Changing a nanobody against a Streptomyces fibronectin type III domain-containing protein

The target was a fibronectin type III domain-containing protein from Streptomyces, possibly a single domain of it: MTDGIHTEPGLSEGKTYRLKLVCVGSGSAELEFVPANAGTAATVPCDESVVQQRVTADELVRINVAGAKGATGVIAWQIDAP

The starting nanobody, numbered sequentially rather than by an antibody scheme, was: QVQLVESGGGLVRTGGSLRLSCAASGSLNALSLMKWYRQAPGLQREWIATILPNGSVKYASSVEGRFTGSRENEETVYLYLNNLEPEDTAVYYCEVRNPLLRRSYWGQGTQVTVSS

Co-folded model of the target and the binder:
């Protein structure tokens, strides 16, 4: 519930990738990037809809996904090459 | 185009166990959701479990603790049915859902019959 997913994908410098997420359950999860300019933060509702965000890596990127308070859900994600 | 084949159904006595299999073929999306449902005679179809590509499973409260879903690979999932009772008698169905296209494919179902 609270700690979510934290990952550091091996992305090529200067390229833009597409991150896709789906959450199943109740509530929502929050997506954020470190550094913040690597992509746009978003809410991922746990209704099986797909959320897509662009990720641009000029350096190591950490992608964090954590459940919002009270959320009960499971998440899968995929990063597609440009 | 995705084709689904369920298997593993049969006749078991109360307290017994079964493993159902769902095998998909064709073009699956990497985010495809594989789901289990059942439909008992005279009742509406009931969602049982959703298995995500990474193997995570969300269960309906009615079966949590007795049924276990698992993913073998991109194309195959299982549903383990434990401590079966007569009210678990139903046709069990597998659905593959592509959440990007919002398209679903269904199998033909496999019959589970639990006798006393």
């Amino acid at each position: 519930m609270t700690d979510g997913i934290h990952t550091e994908p091996g992305l090529s410098e200067g390229k833009t990738y597409r991150l896709k997420l789906v959450c199943v359950g109740s509530g929502s999860a929050e997506l954020e990037f470190v550094p913040a300019n690597a992509g746009t933060a978003a809410t991922v509702p746990c209704d099986e809809s797909v959320v897509q965000q662009r990720v641009t890596a000029d350096e190591l990127v950490r992608i964090n996904v954590a459940g919002a308070k009270g959320a009960t859900g499971v998440i899968a994600w995929q990063i597609d090459a440009p | 185009q995705v084709q689904l084949v369920e298997s593993g159904g049969g006749l078991v006595r109360t307290g017994g166990s079964l493993r159902l299999s769902c095998a998909a073929s064709g073009s699956l999306n990497a985010l495809s959701l594989m789901k289990w449902y059942r439909q008992a005679p005279g009742l509406q179809r009931e969602w049982i479990a959703t298995i995500l590509p990474n193997g995570s499973v969300k269960y309906a409260s009615s079966v949590e603790g007795r049924f276990t879903g698992s993913r073998e690979n991109e194309e195959t999932v299982y549903l383990y049915l434990n401590n079966l009772e007569p009210e678990d008698t139903a046709v069990y169905y597998c659905e593959v859902r592509n959440p990007l296209l919002r398209r679903s494919y269904w199998g033909q179902g496999t019959q589970v019959t639990v006798s006393s």

Every structure and every effect on binding described here was a computational prediction, and none was measured.

1. On this prediction, N54S+V57A would leave binding about the same. In the nanobody's CDR2 loop, N54 had hydrogen-bonded to the backbone of target I75 and rested against target A76, while V57 grazed target V74. Neither smaller replacement kept a steady contact. In CDR1, A30 gained a backbone hydrogen bond to target Q78 and L31 traded target V50 for V22, which may have offset the losses. The starting nanobody remained the parent sequence.

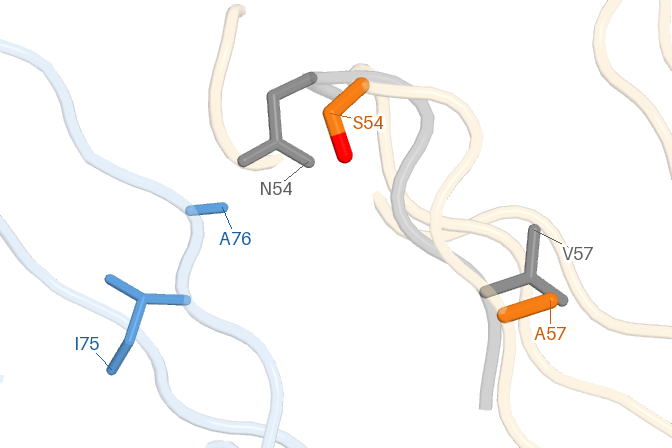
N54S+V57A near target I75 and A76, with old side chains in gray, new ones in orange and target residues in blue. Here and below, any dashes link polar atoms that lie close in one sampled model; the description keeps to bonds found in a majority of the models.

2. For L33I+L100Y, predicted affinity fell relative to the parent sequence. L33 in CDR1 had lain against target V24 and E48, and L100 in CDR3 against target V50. Branching nearer the backbone at 33 or a bulky ring at 100 might have spoiled the fit, but the design could not be placed reliably, so its contacts were unknown. Neither change was kept.

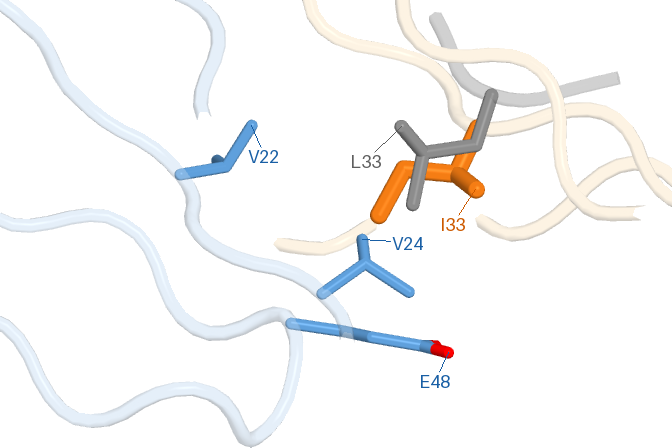
L33I beside target V22, V24 and E48.

3. L31M+V57I was modelled as a stronger binder than the parent sequence. L31 had touched target K20 and V50, whereas methionine lay along K20, L21 and V22 of a target strand. I57 only brushed target V74, as valine had, and binder L33 lost contact with target V24. A flexible, unbranched side chain at 31 plausibly followed the strand better, although neither change was tested alone. This design became the parent sequence.

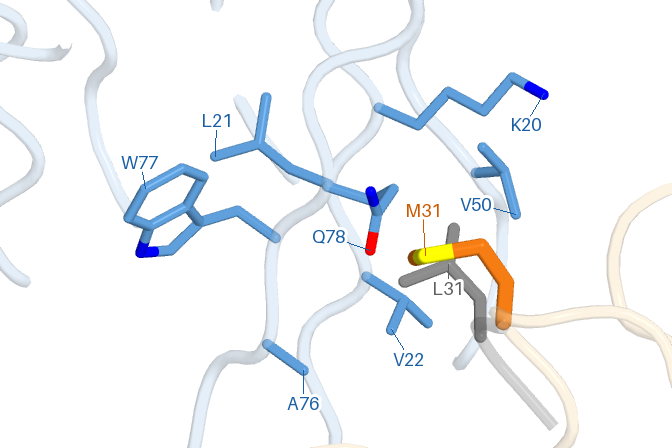
L31M among target residues including K20, L21, V22 and V50.

4. With S56A+L101E, predicted engagement with the target remained steady. Alanine at 56 in CDR2 sat against target V74 just as serine had, suggesting that the hydroxyl added little. Position 101 in CDR3 made no lasting contact as either leucine or glutamate, which may be why it tolerated a charge. The parent sequence was unchanged.

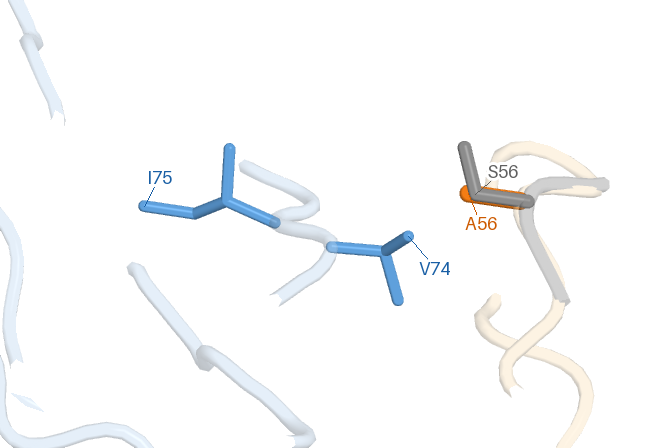
S56A next to target V74 and I75.

5. The model estimated that L52F+R97Y sharply diminished binding. L52 in CDR2 had nestled into a hydrophobic patch of target V24, V74, I75 and A76, and R97 in CDR3 had formed a salt bridge with target E48. Phenylalanine may have been too large for the patch, and tyrosine lacks the charge for that bridge. No dependable pose emerged, and the pair was dropped.

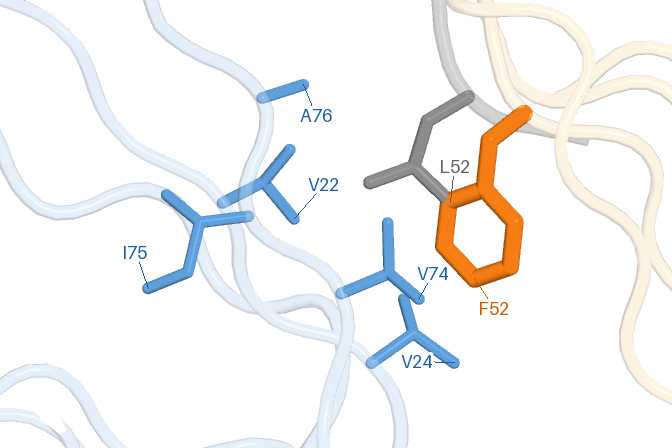
L52F with target V22, V24, V74, I75 and A76.

6. By the calculation, L52R+I57V would make binding much weaker. The arrangement of the complex was uncertain, but I57V merely restored the starting residue at the fringe of the interface. The likelier cause was therefore arginine at 52, which would bring a charge to the nonpolar target patch that leucine had covered. The parent sequence stood.

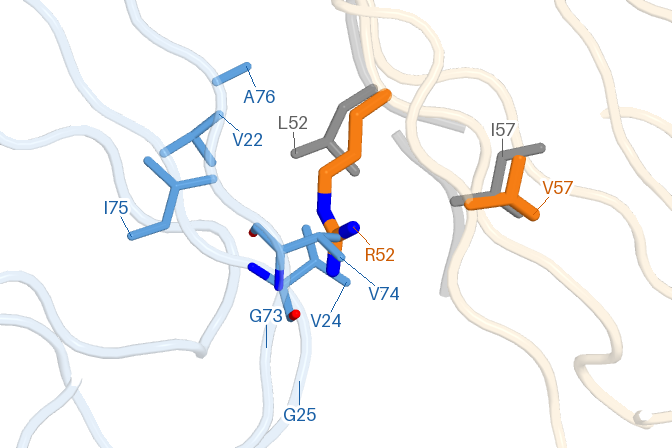
L52R+I57V laid onto the parent's pose, near target V24, V74, I75 and A76.

7. For S56A+P99A, computed affinity stayed level. A56 again preserved the contact with target V74. In CDR3, P99 had leaned on target V50, while alanine only skimmed target E48 and V50. Neither proline's rigid ring nor its closer contact seemed essential, but the design was not carried forward.

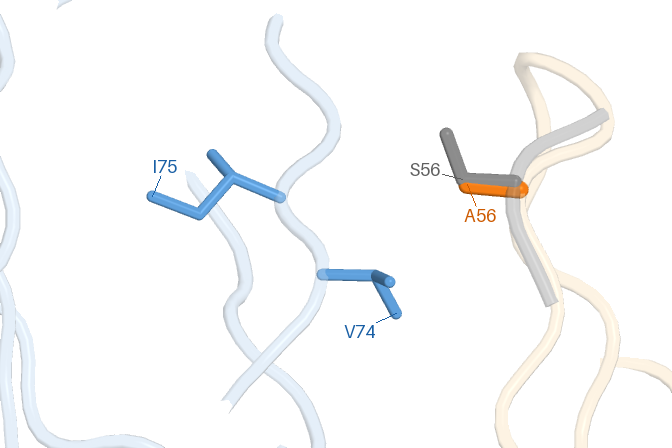
S56A alongside target V74 and I75.

8. L33N+I57Y was predicted to be a far weaker binder than the parent sequence. L33 had pressed against target E48, and I57 had hardly reached target V74. Asparagine is close to leucine in size but polar and costly to bury, while tyrosine adds considerable bulk. Either could have hurt, and there was no trustworthy pose to distinguish them. Both were discarded.

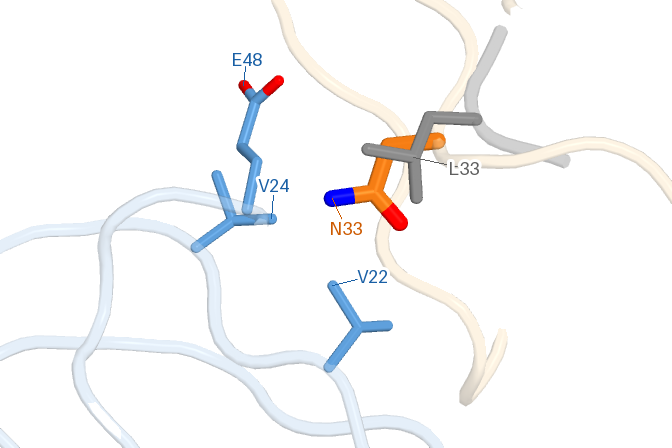
L33N superimposed on the parent's pose, with target V22, V24 and E48.

9. With L33Y+K58L, modelled engagement faded markedly. The changes replaced the leucine beside target E48 with a large ring and shortened the CDR2 side chain that had stretched across target V24 and G25. Crowding at 33 or the loss of lysine's reach and charge could explain this, though the new contacts could not be resolved. The parent sequence was retained.

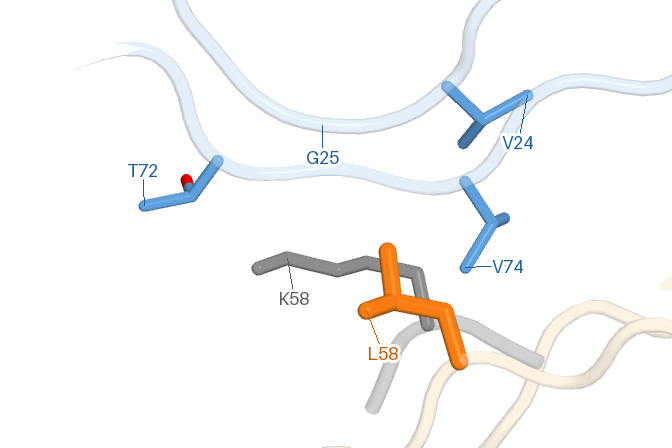
K58L near target V24, G25, T72 and V74.

10. M31R+I57F greatly diminished binding in the model's estimate. M31 had run along target K20, L21 and V22, so arginine would put a positive charge near a lysine and a nonpolar surface. Phenylalanine also enlarged the marginal residue near target V74. With no convincing placement of the nanobody, charge repulsion was only one possible reason, and the design was set aside.

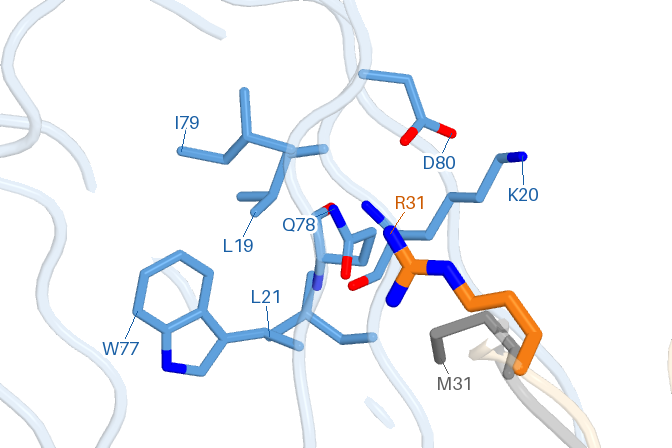
M31R laid onto the parent's pose, with target residues including K20, L21, W77 and Q78.

11. On this prediction, P53Y+P99A would make binding stronger. P53 in CDR2 had only grazed target A76, and tyrosine found no stable contact. A99 exchanged proline's packing against target V50 for light touches on target V22, E48 and V50. The gains appeared in CDR1, where N29 met target Q78, and A30 settled against target W77 and made a backbone hydrogen bond to Q78. Binder N54 meanwhile lost its contact with target A76. Removing the prolines may have let the nanobody seat itself differently. P99A had brought no gain alongside S56A, which hinted at a role for P53Y or the combination without isolating it. This design became the parent sequence.

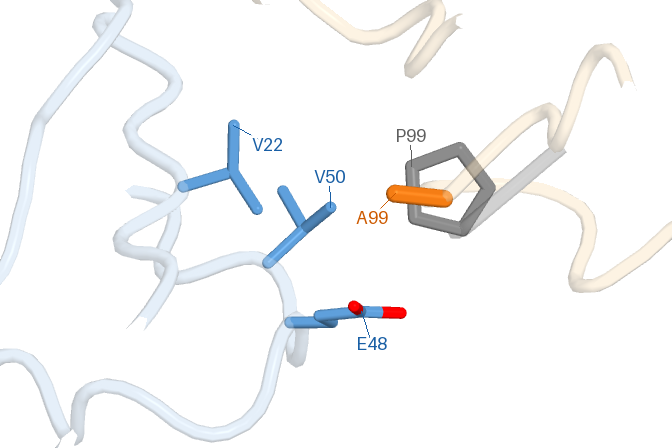
P99A beside target V22, E48 and V50.

12. For A30D+M31L, predicted affinity fell steeply relative to the new parent sequence. D30 still touched target Q78 but lost alanine's backbone hydrogen bond to it and the contact with target W77. M31 had by now spanned target K20, L21, V22, V50 and W77, and leucine gave up L21 and V22 while picking up Q78. Binder N29 also left target Q78. Together the changes seemed to loosen CDR1's hold on the target strands, and neither was kept.

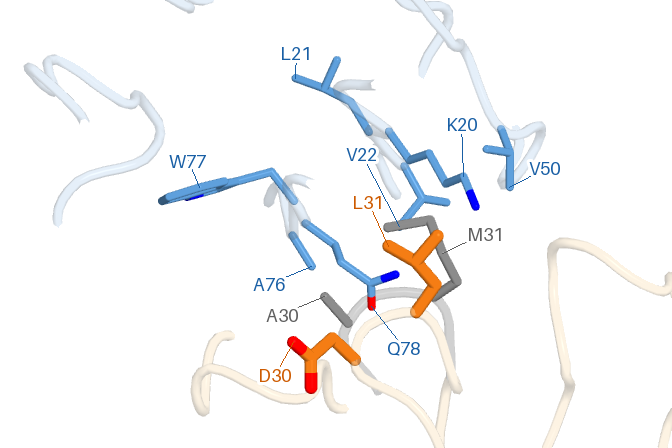
A30D+M31L among target residues including K20, L21, V22, W77 and Q78.

13. M31F+N54F was computed to be a much weaker binder. F31 retained most of methionine's neighbors but touched target Q78 in place of W77. F54 lost asparagine's hydrogen bond to the target I75 backbone and only brushed target W77. Binder N29 parted from target Q78, and binder A30 lost both its W77 contact and its Q78 hydrogen bond. The added hydrophobic bulk apparently could not repay these losses, so the parent sequence stayed.

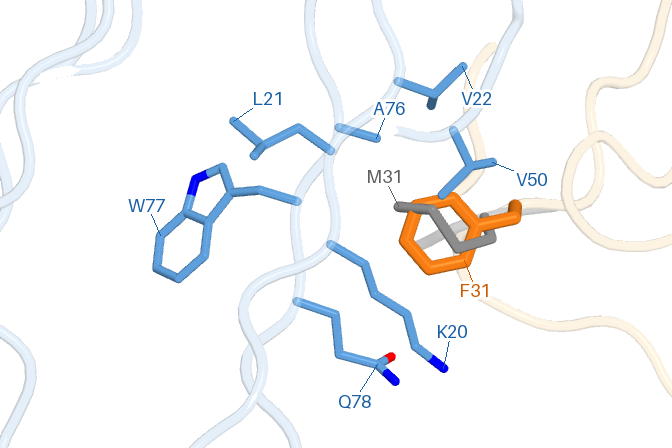
M31F with target residues including K20, V22, V50, W77 and Q78.

14. With L33T+S56L, expected engagement faded severely. In this parent sequence, L33 lay across target V22, V24 and E48, and S56 adjoined target V74. The shorter, more polar threonine may have covered the valines poorly, while leucine may have crowded a site that had accepted serine and alanine. No reliable structure was available to check either idea, and both changes were dropped.

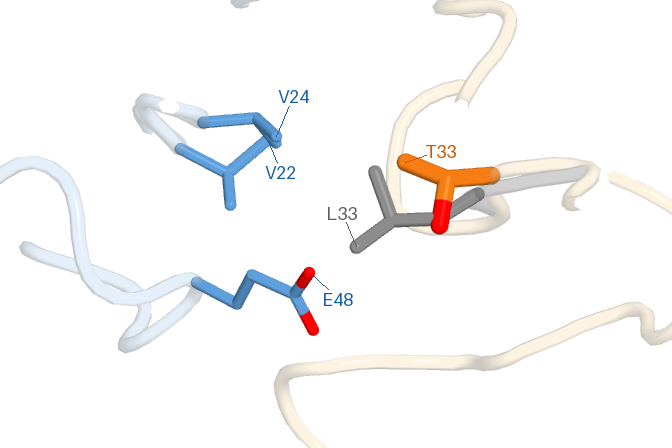
L33T overlaid on the parent's pose, beside target V22, V24 and E48.

15. The model estimated that A30N+L100K substantially diminished binding. N30 hydrogen-bonded to target Q78 but lacked alanine's backbone bond and its packing against target W77. L100 had contacted target K20 and V50, whereas lysine held on to neither, perhaps because K20 repelled it. Binder N29 lost target Q78 as well. Binder N54 regained target A76 and binder R97 regained its salt bridge with target E48, but these gains were evidently not enough. The design was not kept.

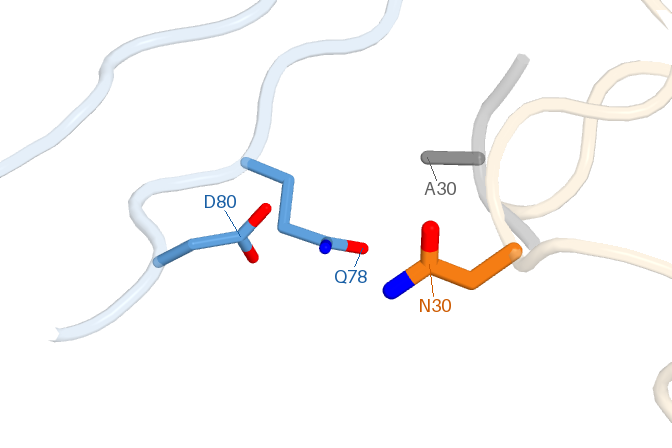
A30N near target Q78 and D80, with the parent nanobody laid onto the new pose.

16. As calculated, T50R+A99R would make binding far weaker. T50 in CDR2 had rested on target V24, and A99 had lightly touched target V22, E48 and V50. Although E48 offered an opposite charge, the long arginines may have been hard to accommodate among these valines. The pose was too uncertain to confirm this, and the parent sequence stood.

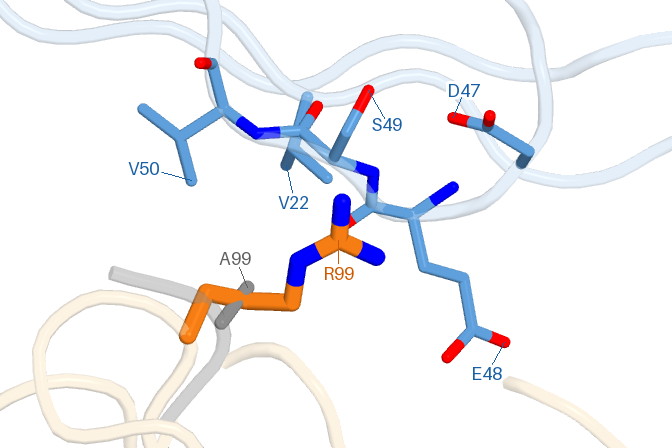
A99R placed on the parent's pose, with target V22, D47, E48, S49 and V50.

17. For T50R+S56R, modelled affinity dropped sharply. Small side chains facing target V24 and V74 both became large and charged, and no credible pose resulted. This was consistent with limited room against a nonpolar surface, although T50R was never separated from a second arginine change. Neither change was adopted.

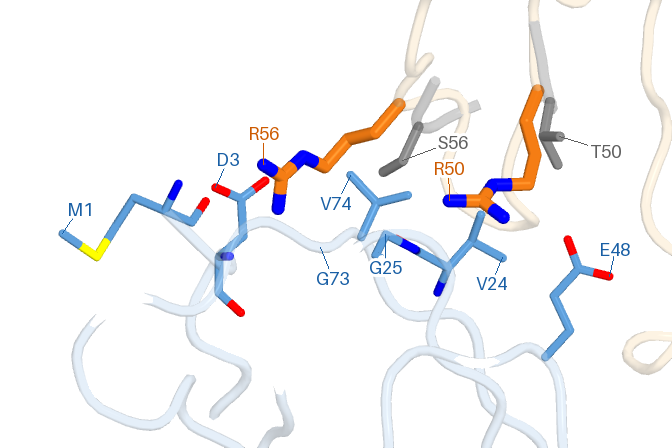
T50R+S56R laid onto the parent's pose, near target residues including V24, G25, E48 and V74.

18. N29T+L52F was predicted to be a much poorer binder than the parent sequence. N29 had touched target Q78, and L52 had covered target V24, V74, I75 and A76. The new contacts could not be assigned. L52F had now accompanied a large loss with two different partners, suggesting that this patch suited leucine better than a rigid ring. The pair was discarded.

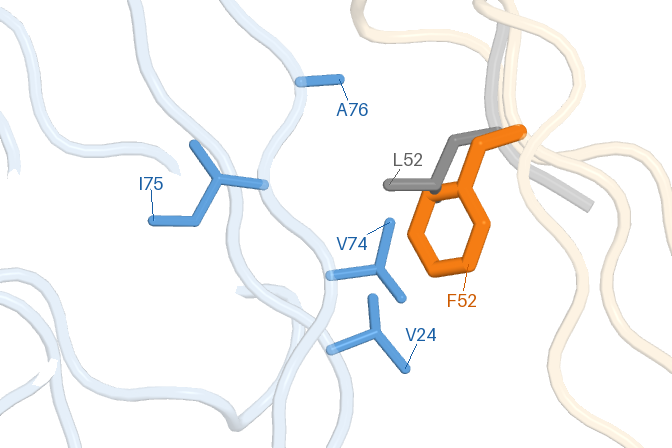
L52F beside target V24, V74, I75 and A76.

19. With M31R+K35L, predicted engagement faded greatly. Arginine again replaced the broadly packed methionine near target K20, and leucine at 35 in CDR1 removed the charge that had paired with target E48. Both could plausibly have worsened the electrostatic match, but the design had no well-defined pose and their shares could not be separated. The parent sequence was retained.

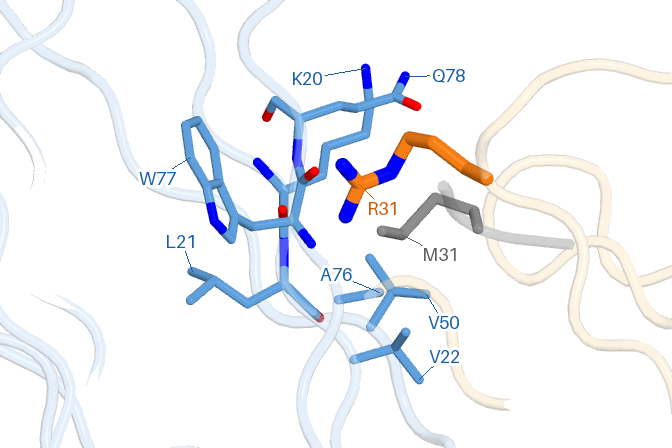
M31R superimposed on the parent's pose, among target residues including K20, L21, V22, V50 and W77.

The best overall was design 11, carrying L31M+P53Y+V57I+P99A: QVQLVESGGGLVRTGGSLRLSCAASGSLNAMSLMKWYRQAPGLQREWIATILYNGSIKYASSVEGRFTGSRENEETVYLYLNNLEPEDTAVYYCEVRNALLRRSYWGQGTQVTVSS

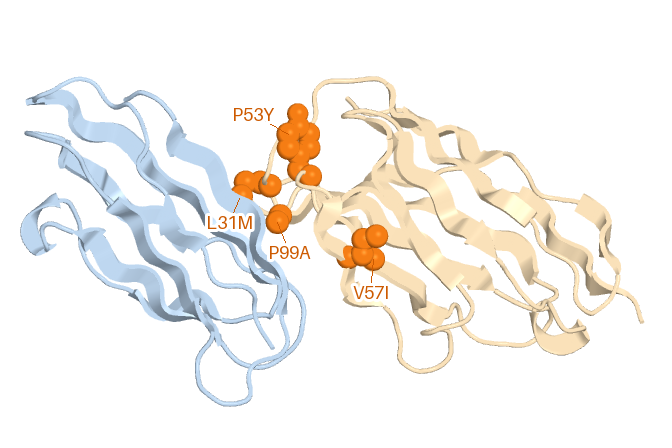
The whole final complex, with the target in pale blue, the nanobody in pale orange and the side chains of L31M+P53Y+V57I+P99A as orange spheres.

This design was predicted to bind far better than the starting nanobody, with moderate confidence in its interface. Because changes always came in pairs, the preferences at single positions remained inferences.

The predictions favored medium-sized, nonaromatic hydrophobic side chains at the center of the interface: M31 along target K20, L21 and V22 and against V50 and W77, L33 over target V22, V24 and E48, and L52 on target V24, V74, I75 and A76. L100 added cover for target K20 and V50. Polar anchors came from K35 pairing with target E48, N54 bonding to the target I75 backbone, and the A30 backbone bonding to target Q78, with binder N29 alongside. Small residues suited binder positions 30, 50 and 56, while 53, 99 and 101 accepted some variation, and replacing both prolines together was favorable.

The predictions disfavored designs with aromatic rings or polar side chains at binder positions 31, 33 and 52, added positive charge near target K20, or bulk in place of the small residues. Overall, they favored a nanobody that covered the target's valines closely and kept CDR1 seated against target W77 and Q78.